Target, inorganic diphosphatase from *Actinoalloteichus hoggarensis* (possibly one domain of it): MPSASLRLATAYLHQRVSVRIDRPAGSLHPRHGYRYPVNYGYLPGVPAPDGDDLDAYYLTTTPADHADGIVVAVIHRHHDDDDKLVVIDDHDAGIDDATIHRLVAFQEIPGRYDIARHSIG

Starting binder, a nanobody (VHH): QVKLQQSGGGLVQPGGSLRLSCAASESISDFNIMGWYRQAPGNQRELVATIFTDGFTHYADSVKGRFTISRDNAKNTVYLQMNNLEPGDTAVYYCNLQALPPGEPAKLYWGQGTQVTVSS

A model of the two together, with the target as the first chain:
Amino acid sequence: MPSASLRLATAYLHQRVSVRIDRPAGSLHPRHGYRYPVNYGYLPGVPAPDGDDLDAYYLTTTPADHADGIVVAVIHRHHDDDDKLVVIDDHDAGIDDATIHRLVAFQEIPGRYDIARHSIG
Amino acid sequence: QVKLQQSGGGLVQPGGSLRLSCAASESISDFNIMGWYRQAPGNQRELVATIFTDGFTHYADSVKGRFTISRDNAKNTVYLQMNNLEPGDTAVYYCNLQALPPGEPAKLYWGQGTQVTVSS
Repeated sequence: MPSASLRLATAYLHQRVSVRIDRPAGSLHPRHGYRYPVNYGYLPGVPAPDGDDLDAYYLTTTPADHADGIVVAVIHRHHDDDDKLVVIDDHDAGIDDATIHRLVAFQEIPGRYDIARHSIG
Repeated sequence: QVKLQQSGGGLVQPGGSLRLSCAASESISDFNIMGWYRQAPGNQRELVATIFTDGFTHYADSVKGRFTISRDNAKNTVYLQMNNLEPGDTAVYYCNLQALPPGEPAKLYWGQGTQVTVSS
């Protein structure tokens, strides 16, 4: 049975959403020191099962503090229930899995996640 | 615009039961995700229970086996039956309904909140 985290995240596929960006492109991770090459944040008011708002990558390299976009994929990690949305600008609607893998490689470990493109259920 | 009206709640002794209601001003058959969240003073809001369009339900570990989420589409209402209440269940409870039409903006609606107090 798919987890509640995966069900919630994949329900958002193809939705237009607003992302609050708290890790703008170019910023440093406060503990681990790596830079965010793309924007990263969350969907305000959409809590994940762990109580935090649902996390999202916004795959642009221009720093922002919020953005609207379309959900095109879910990063589903194999070993936890911390699924993350992949949100893009409307102009990039044809993004492929290879590009997503490259853009999230700064904090997603190859072989330890899948890219989900379809809703569960 | 959808309006959510919560009812139920109040003061109850440990071991008691309460039923929370969340009545929507429009049909709940259009919502993809319906849930209950709670927030105690000084804490982050946490998920309590969720029901999805296909009938799949999820419960936080702390309430599993004690709480039951349900819906009545004819009354446009989502319910949370809370049994065997504990002091740790004391919080403001919020209902949340989410409509996720493909290719359109997600629509999220929150109820006004209902206080549940379990006396110690």

Residues are numbered sequentially along each chain shown. Every structure and every binding outcome below is computed; nothing has been measured in the laboratory. The enzyme hydrolyses pyrophosphate to phosphate.

The site on the target has three parts. The first is a helical face near the start of the chain, with Ala4, Arg7, Leu8, Ala11 and Tyr12. The second is the strand that follows, Gln15 to Ser18, with Asp68 nearby. The third is a loop from Gly45 to Asp53 that includes Val46, Pro47 and Pro49. The surface is largely nonpolar, with Arg7 and Arg16 adding positive charge and the far end of the loop adding negative charge.

The starting binder covers all three. From CDR2, its Phe52 packs on Arg7 and Leu8, Phe56 on Met1 and Arg7, and His58 on Ala4, while Asp54 forms a salt bridge with Arg7. From CDR3, Gln98 hydrogen-bonds to Tyr12, Leu100 packs on Ala11, Tyr12 and Gln15, and Ala106 packs on Tyr12. Leu108 rests on Val46. Framework residues Tyr37, Leu47 and Trp110 pack on the loop's prolines, and Arg45 forms a salt bridge with Asp53.

Each candidate below is built on the reference, meaning the best design so far.

### Candidate 1: S29I

The S29I edit is predicted to do essentially nothing. The binder's Ser29, in CDR1, has no steady contact with the target, and neither does Ile29. A larger nonpolar side chain probably matters little where it meets no partner. The reference is unchanged.

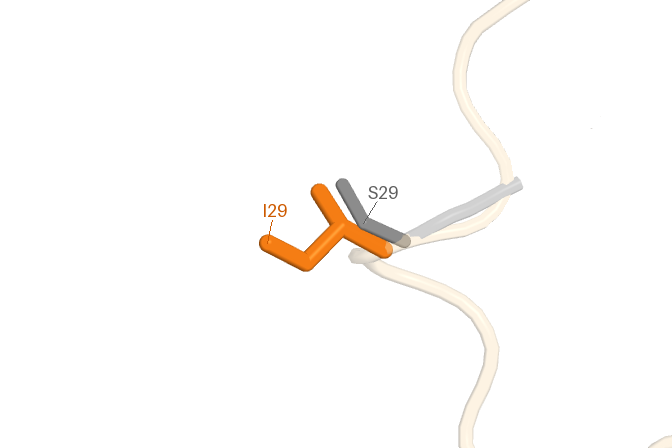
S29I in close-up, with the old side chain gray and the new one orange; no target residue (these are blue throughout) is close enough to be drawn. Here and below, any dashes link polar atoms that lie close in one sampled model; a bond that most other predictions lack is treated as absent in the text.

### Candidate 2: F56L and H58Y

This candidate makes two CDR2 edits to the reference, F56L and H58Y. Toward the target, it is predicted to be the stronger binder. Phe56 packs on the target's Met1 and Arg7, whereas Leu56 keeps only Arg7. His58 packs on Ala4, and Tyr58 does the same. The listed contacts do not explain the gain, and the pair leaves open which edit matters. Leu56 and Tyr58 both enter the reference.

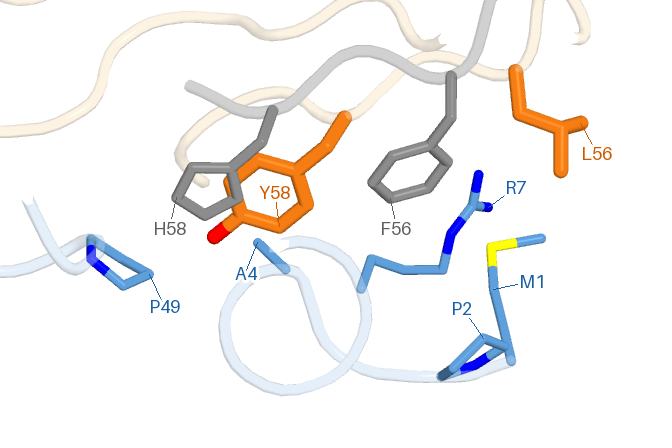
F56L and H58Y in close-up, with the target's Met1, Pro2, Ala4, Arg7 and Pro49.

### Candidate 3: N96I and L100M

With N96I and L100M together in CDR3, the modelled bond with the target is far weaker than in the reference. In the reference, Asn96 only grazes the target's Pro47. Leu100 does much more, packing on Ala11, Tyr12 and Gln15 while its backbone hydrogen-bonds to Gln15. With both edits, the prediction no longer settles on a reliable placement, so there are no new contacts to interpret. Methionine is also nonpolar, so the loss is not obvious from chemistry, and either edit could be responsible. The reference stays as it was.

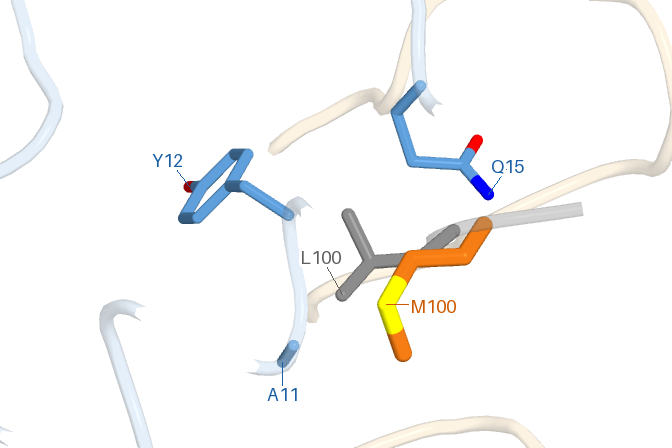
L100M in close-up, with the target's Ala11, Tyr12 and Gln15.

### Candidate 4: E104K

The E104K edit is predicted to be neutral for binding. It reverses a charge in CDR3, yet Glu104 and Lys104 both make only slight contact with the target's Gln15 and Arg16. The side chain probably does too little here for its charge to count. The reference does not change.

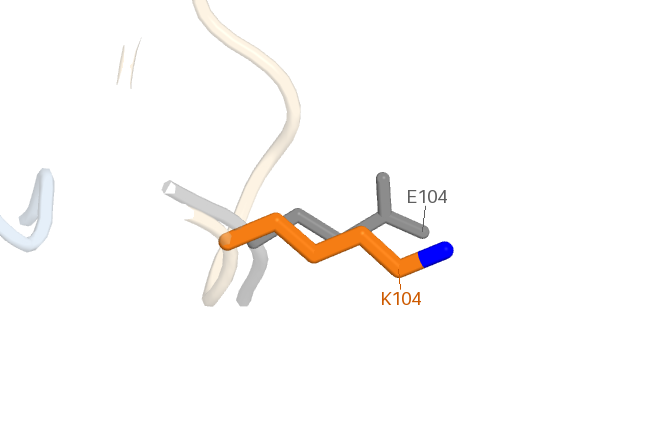
E104K in close-up, with no target residue close enough to be drawn.

### Candidate 5: Y58M and A106W

As for Y58M with A106W, the binder ends up much worse in predicted binding. In the reference, Tyr58 packs on the target's Ala4. Ala106 packs on Tyr12, and its backbone hydrogen-bonds with that of Arg16. The edited pair gives no dependable docked arrangement. Tryptophan is far larger than alanine and may not fit so close to the strand, but Y58M came with it and cannot be cleared. The reference is kept.

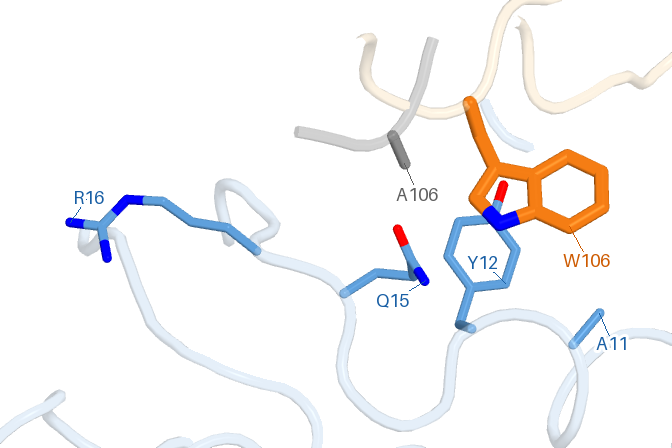
A106W in close-up, with the target's Ala11, Tyr12, Gln15 and Arg16.

### Candidate 6: F52D and A106N

The F52D and A106N edits together seem to hurt predicted binding severely. Phe52, in CDR2, packs on the target's Arg7 and Leu8 in the reference, and Ala106 sits against Tyr12. Once both are replaced, the model cannot place the binder with confidence. Both edits put a polar side chain where a nonpolar one was packed, which is a plausible reason for the loss, though their shares cannot be separated. The reference is unchanged.

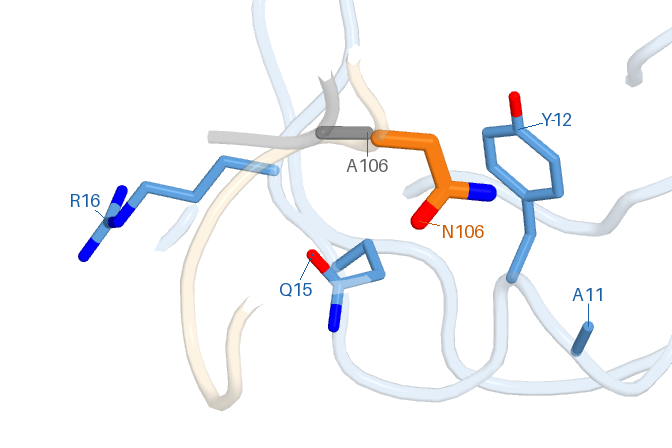
A106N in close-up, the variant laid onto the earlier design's pose, with the target's Ala11, Tyr12, Gln15 and Arg16.

### Candidate 7: L56A and Y58W

This candidate puts L56A and Y58W into the reference. Toward the target, it is predicted to be the weaker binder. Leu56 packs on the target's Arg7, while the shorter Ala56 only brushes it. Trp58 still packs on Ala4, as Tyr58 does. The lost packing at Arg7 may contribute, but the larger ring at position 58 may also be at fault. The reference keeps Leu56 and Tyr58.

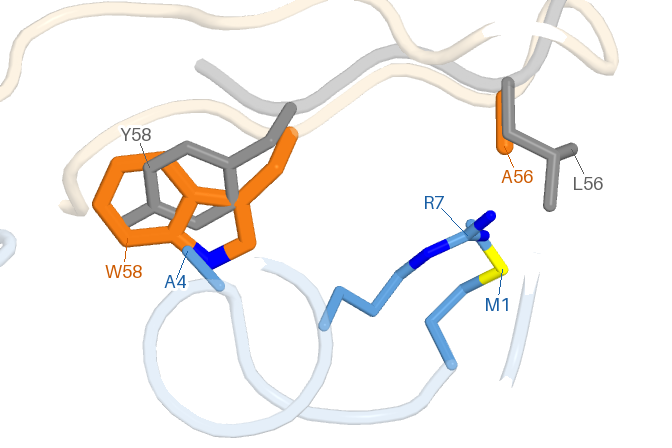
L56A and Y58W in close-up, with the target's Met1, Ala4 and Arg7.

### Candidate 8: L100G

In the L100G candidate, the modelled bond with the target is far weaker than in the reference. Leu100 packs on the target's Ala11, Tyr12 and Gln15, and glycine has no side chain to replace it. No trustworthy placement remains. Because this edit stands alone, the predicted loss belongs to position 100, and the missing nonpolar side chain is the likely reason. The reference stays.

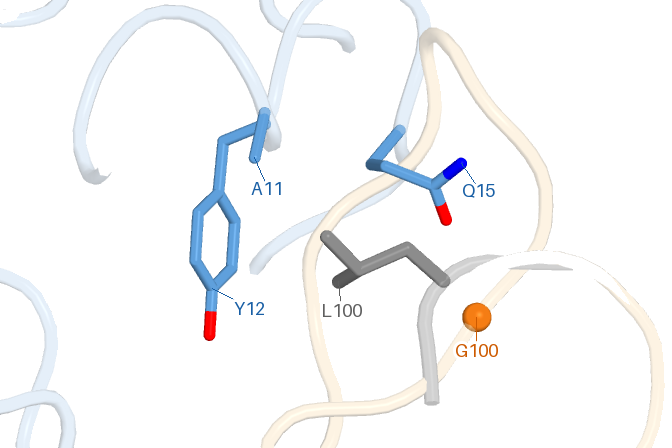
L100G in close-up, the variant laid onto the earlier design's pose, with the target's Ala11, Tyr12 and Gln15.

### Candidate 9: F52L and Y58I

The F52L and Y58I edits together are predicted to hurt binding badly. Phe52 packs on the target's Arg7 and Leu8, and Tyr58 packs on Ala4. The replacements are nonpolar too, but neither is aromatic, and the docked position becomes uncertain. Losing two rings at once may be the cause, though the pair cannot show which one counts more. The reference is not replaced.

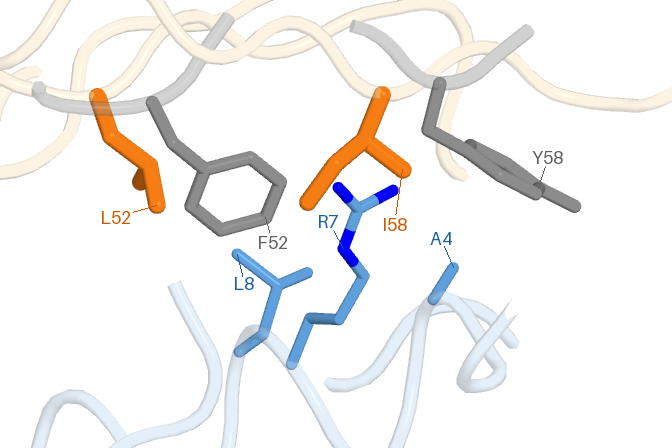
F52L and Y58I in close-up, with the target's Ala4, Arg7 and Leu8.

### Candidate 10: L56W and Q98V

As for L56W with Q98V, the binder ends up far worse in predicted binding. In the reference, Leu56 packs on the target's Arg7, and Gln98, in CDR3, hydrogen-bonds to Tyr12. With both edits, the model finds no placement it can support. Valine's side chain cannot form a hydrogen bond, which may explain part of the loss, but the bulky Trp56 is equally open to suspicion. The reference is unchanged.

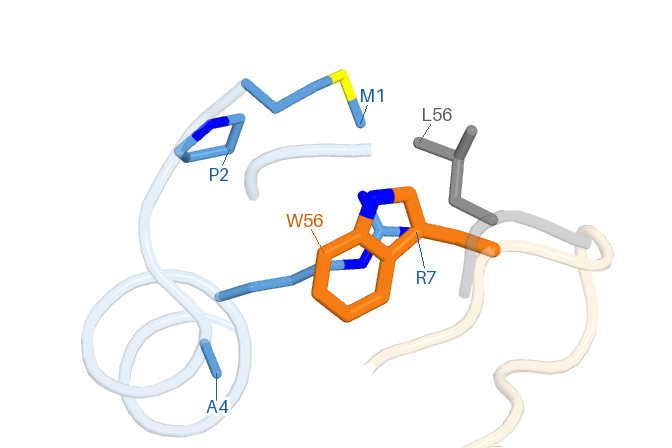
L56W in close-up, with the target's Met1, Pro2, Ala4 and Arg7.

### Candidate 11: L56R

The L56R edit seems to hurt, giving weaker predicted binding. Leu56 packs on the target's Arg7, whereas Arg56 hydrogen-bonds to the backbone of Ala11 and Leu13 in a shifted pose. A second positive charge would be unwelcome beside Arg7, which may be why the old arrangement is lost. The new hydrogen bonds evidently do not make up for it in the prediction. Leu56 stays in the reference.

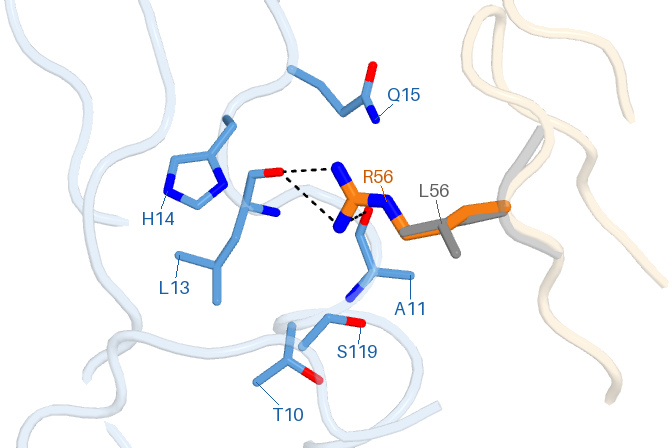
L56R in close-up, the old binder laid onto the new pose, with the target's Thr10, Ala11, Leu13, His14, Gln15 and Ser119.

### Candidate 12: L56M and P105I

This candidate adds L56M and P105I to the reference. Toward the target, it is predicted to be the stronger binder. Met56 makes less of the target's Arg7 than Leu56 did. In CDR3, Pro105 only skims Gln15 and Arg16, while Ile105 packs on Arg16, Val17 and Asp68. Nearby, the backbone of Glu104 now hydrogen-bonds to Gln15, and Ala106 packs on Gln15 as well. The added nonpolar contact at position 105 is the likelier source of the gain, but the pair does not prove it. Met56 and Ile105 both join the reference.

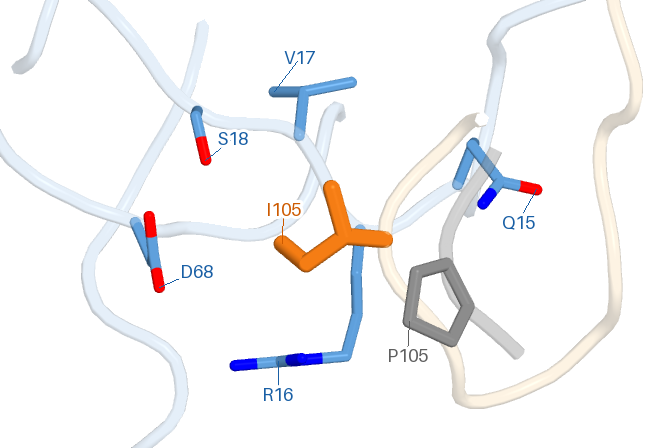
P105I in close-up, with the target's Gln15, Arg16, Val17, Ser18 and Asp68.

### Candidate 13: L108A

In the L108A candidate, the modelled bond with the target is much stronger than in the reference. Leu108, in CDR3, packs on the target's Val46, and so does the smaller Ala108. The edit is alone, so the predicted gain is its own, yet the contacts do not explain its size. A smaller side chain may simply suit this spot better. Ala108 enters the reference.

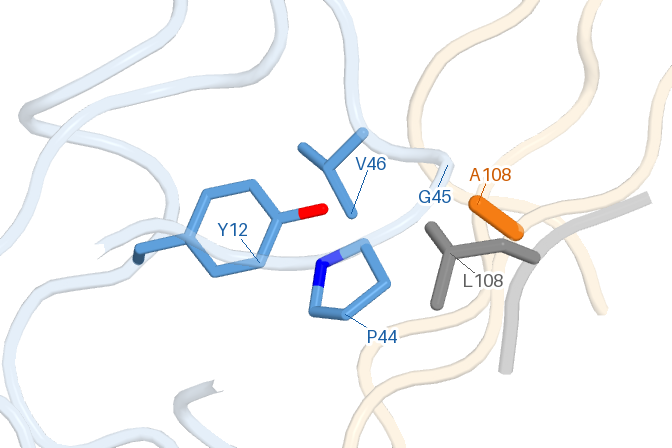
L108A in close-up, with the target's Tyr12, Pro44, Gly45 and Val46.

### Candidate 14: Q98W and I105N

The Q98W and I105N edits together are predicted to hurt binding badly. The reference has Gln98 hydrogen-bonded to the target's Tyr12 and Ile105 packed on Arg16, Val17 and Asp68. With both changed, no firm placement survives. Asparagine is a poor nonpolar partner for Val17, and tryptophan is much bulkier than glutamine, so either could contribute. The reference keeps Gln98 and Ile105.

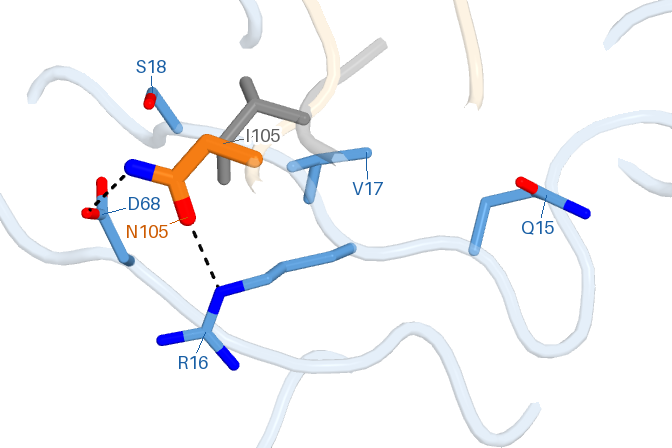
I105N in close-up, with the target's Gln15, Arg16, Val17, Ser18 and Asp68.

### Candidate 15: F52K and Q98V

As for F52K with Q98V, the binder ends up worse in predicted binding. Phe52 packs on the target's Arg7 and Leu8, but Lys52 makes only light contact with Arg7, Ala11, Ile120 and Gly121. Val98 gives up the hydrogen bond to Tyr12 and packs on Tyr12 and Val46 instead. Elsewhere, Met56 gains Gly121 and Ala108 gains Gly45, while Ala106 loses Tyr12. Placing lysine near Arg7 sets like charges together, a possible cost, but the two edits cannot be told apart. The reference stays.

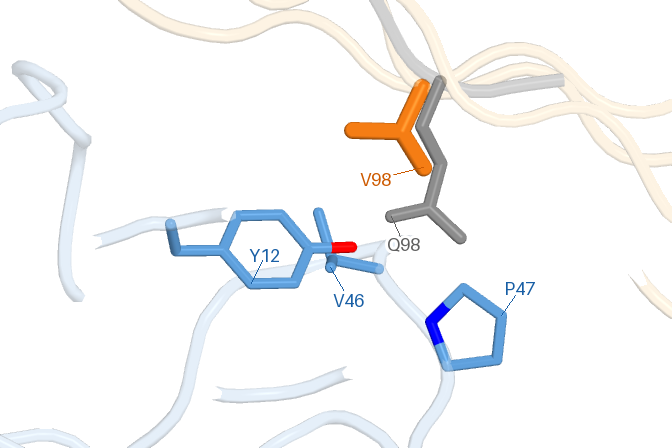
Q98V in close-up, with the target's Tyr12, Val46 and Pro47.

### Candidate 16: Y58K

The Y58K edit seems to do nothing to predicted binding. In the current reference, Tyr58 packs on the target's Ala4 and Arg7. Lys58 still packs on Ala4 and hydrogen-bonds to the backbone of Pro2. That new bond may offset the lost packing on Arg7. Tyr58 remains in the reference.

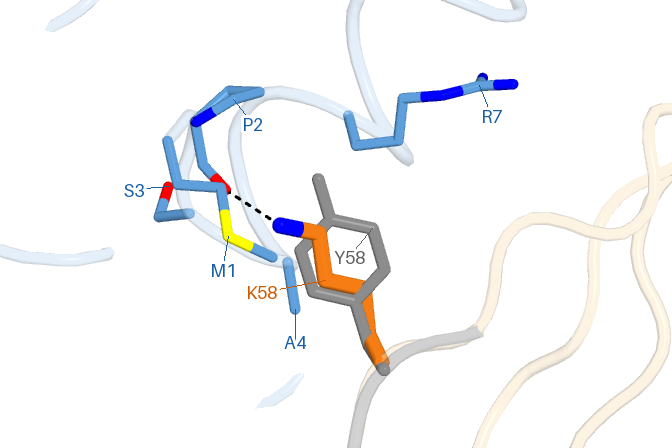
Y58K in close-up, with the target's Met1, Pro2, Ser3, Ala4 and Arg7.

### Candidate 17: T50V and E104F

This candidate brings T50V and E104F into the reference. Toward the target, it is predicted to be neither stronger nor weaker. Thr50 and Val50 both touch the target's Leu8 only lightly. Position 104 hydrogen-bonds to Gln15 through its backbone, and Phe104 keeps that bond, which may be why so different a side chain changes little. The reference is unchanged.

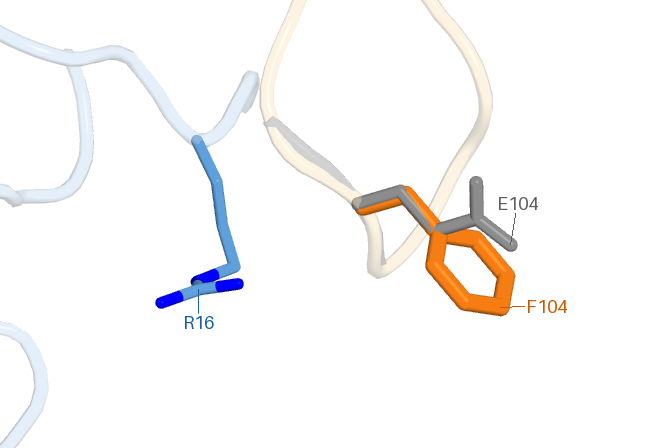
E104F in close-up, with the target's Arg16.

### The best design and what this target wants

The best design is the reference from candidate 13. It differs from the start by F56M, H58Y, P105I and L108A, and its predicted binding is far stronger.

Final binder: QVKLQQSGGGLVQPGGSLRLSCAASESISDFNIMGWYRQAPGNQRELVATIFTDGMTYYADSVKGRFTISRDNAKNTVYLQMNNLEPGDTAVYYCNLQALPPGEIAKAYWGQGTQVTVSS

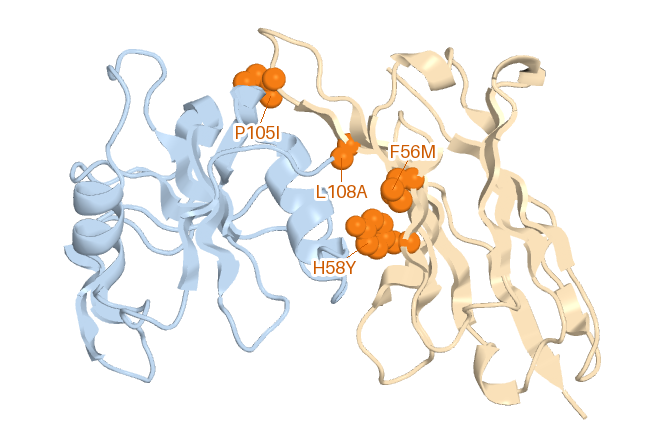
The whole final complex, target pale blue and binder pale orange, with the side chains that differ from the start as orange spheres.

The predictions favor a binder that lays nonpolar side chains along the helix and strand while its framework holds the loop. In the final model, Tyr37 and Trp110 pack on the target's Pro47, Leu47 packs on Pro49, and Gln44 and Arg45 hydrogen-bond to Asp52 and Gly51. None of these framework positions was varied, so their importance is unproven.

Position 100 gives the firmest warning: keep leucine against Ala11, Tyr12 and Gln15, since glycine alone brings a large predicted loss. Position 108 gives the clearest gain, favoring small alanine over leucine beside Val46.

Other preferences rest on paired edits and deserve more caution. Position 52 appears to want phenylalanine against Arg7 and Leu8, as aspartate, leucine and lysine all appear in losing pairs. Position 98 seems best as glutamine, which can hydrogen-bond to Tyr12. Position 106 seems best as small alanine, and position 105 as isoleucine, facing Arg16, Val17 and Asp68.

At position 56, leucine and methionine both occur in improved designs, but arginine alone is predicted to weaken binding, so added positive charge near Arg7 is best avoided. Position 58 accepts tyrosine or lysine over Ala4. Positions 29 and 104 look tolerant and offer little predicted leverage.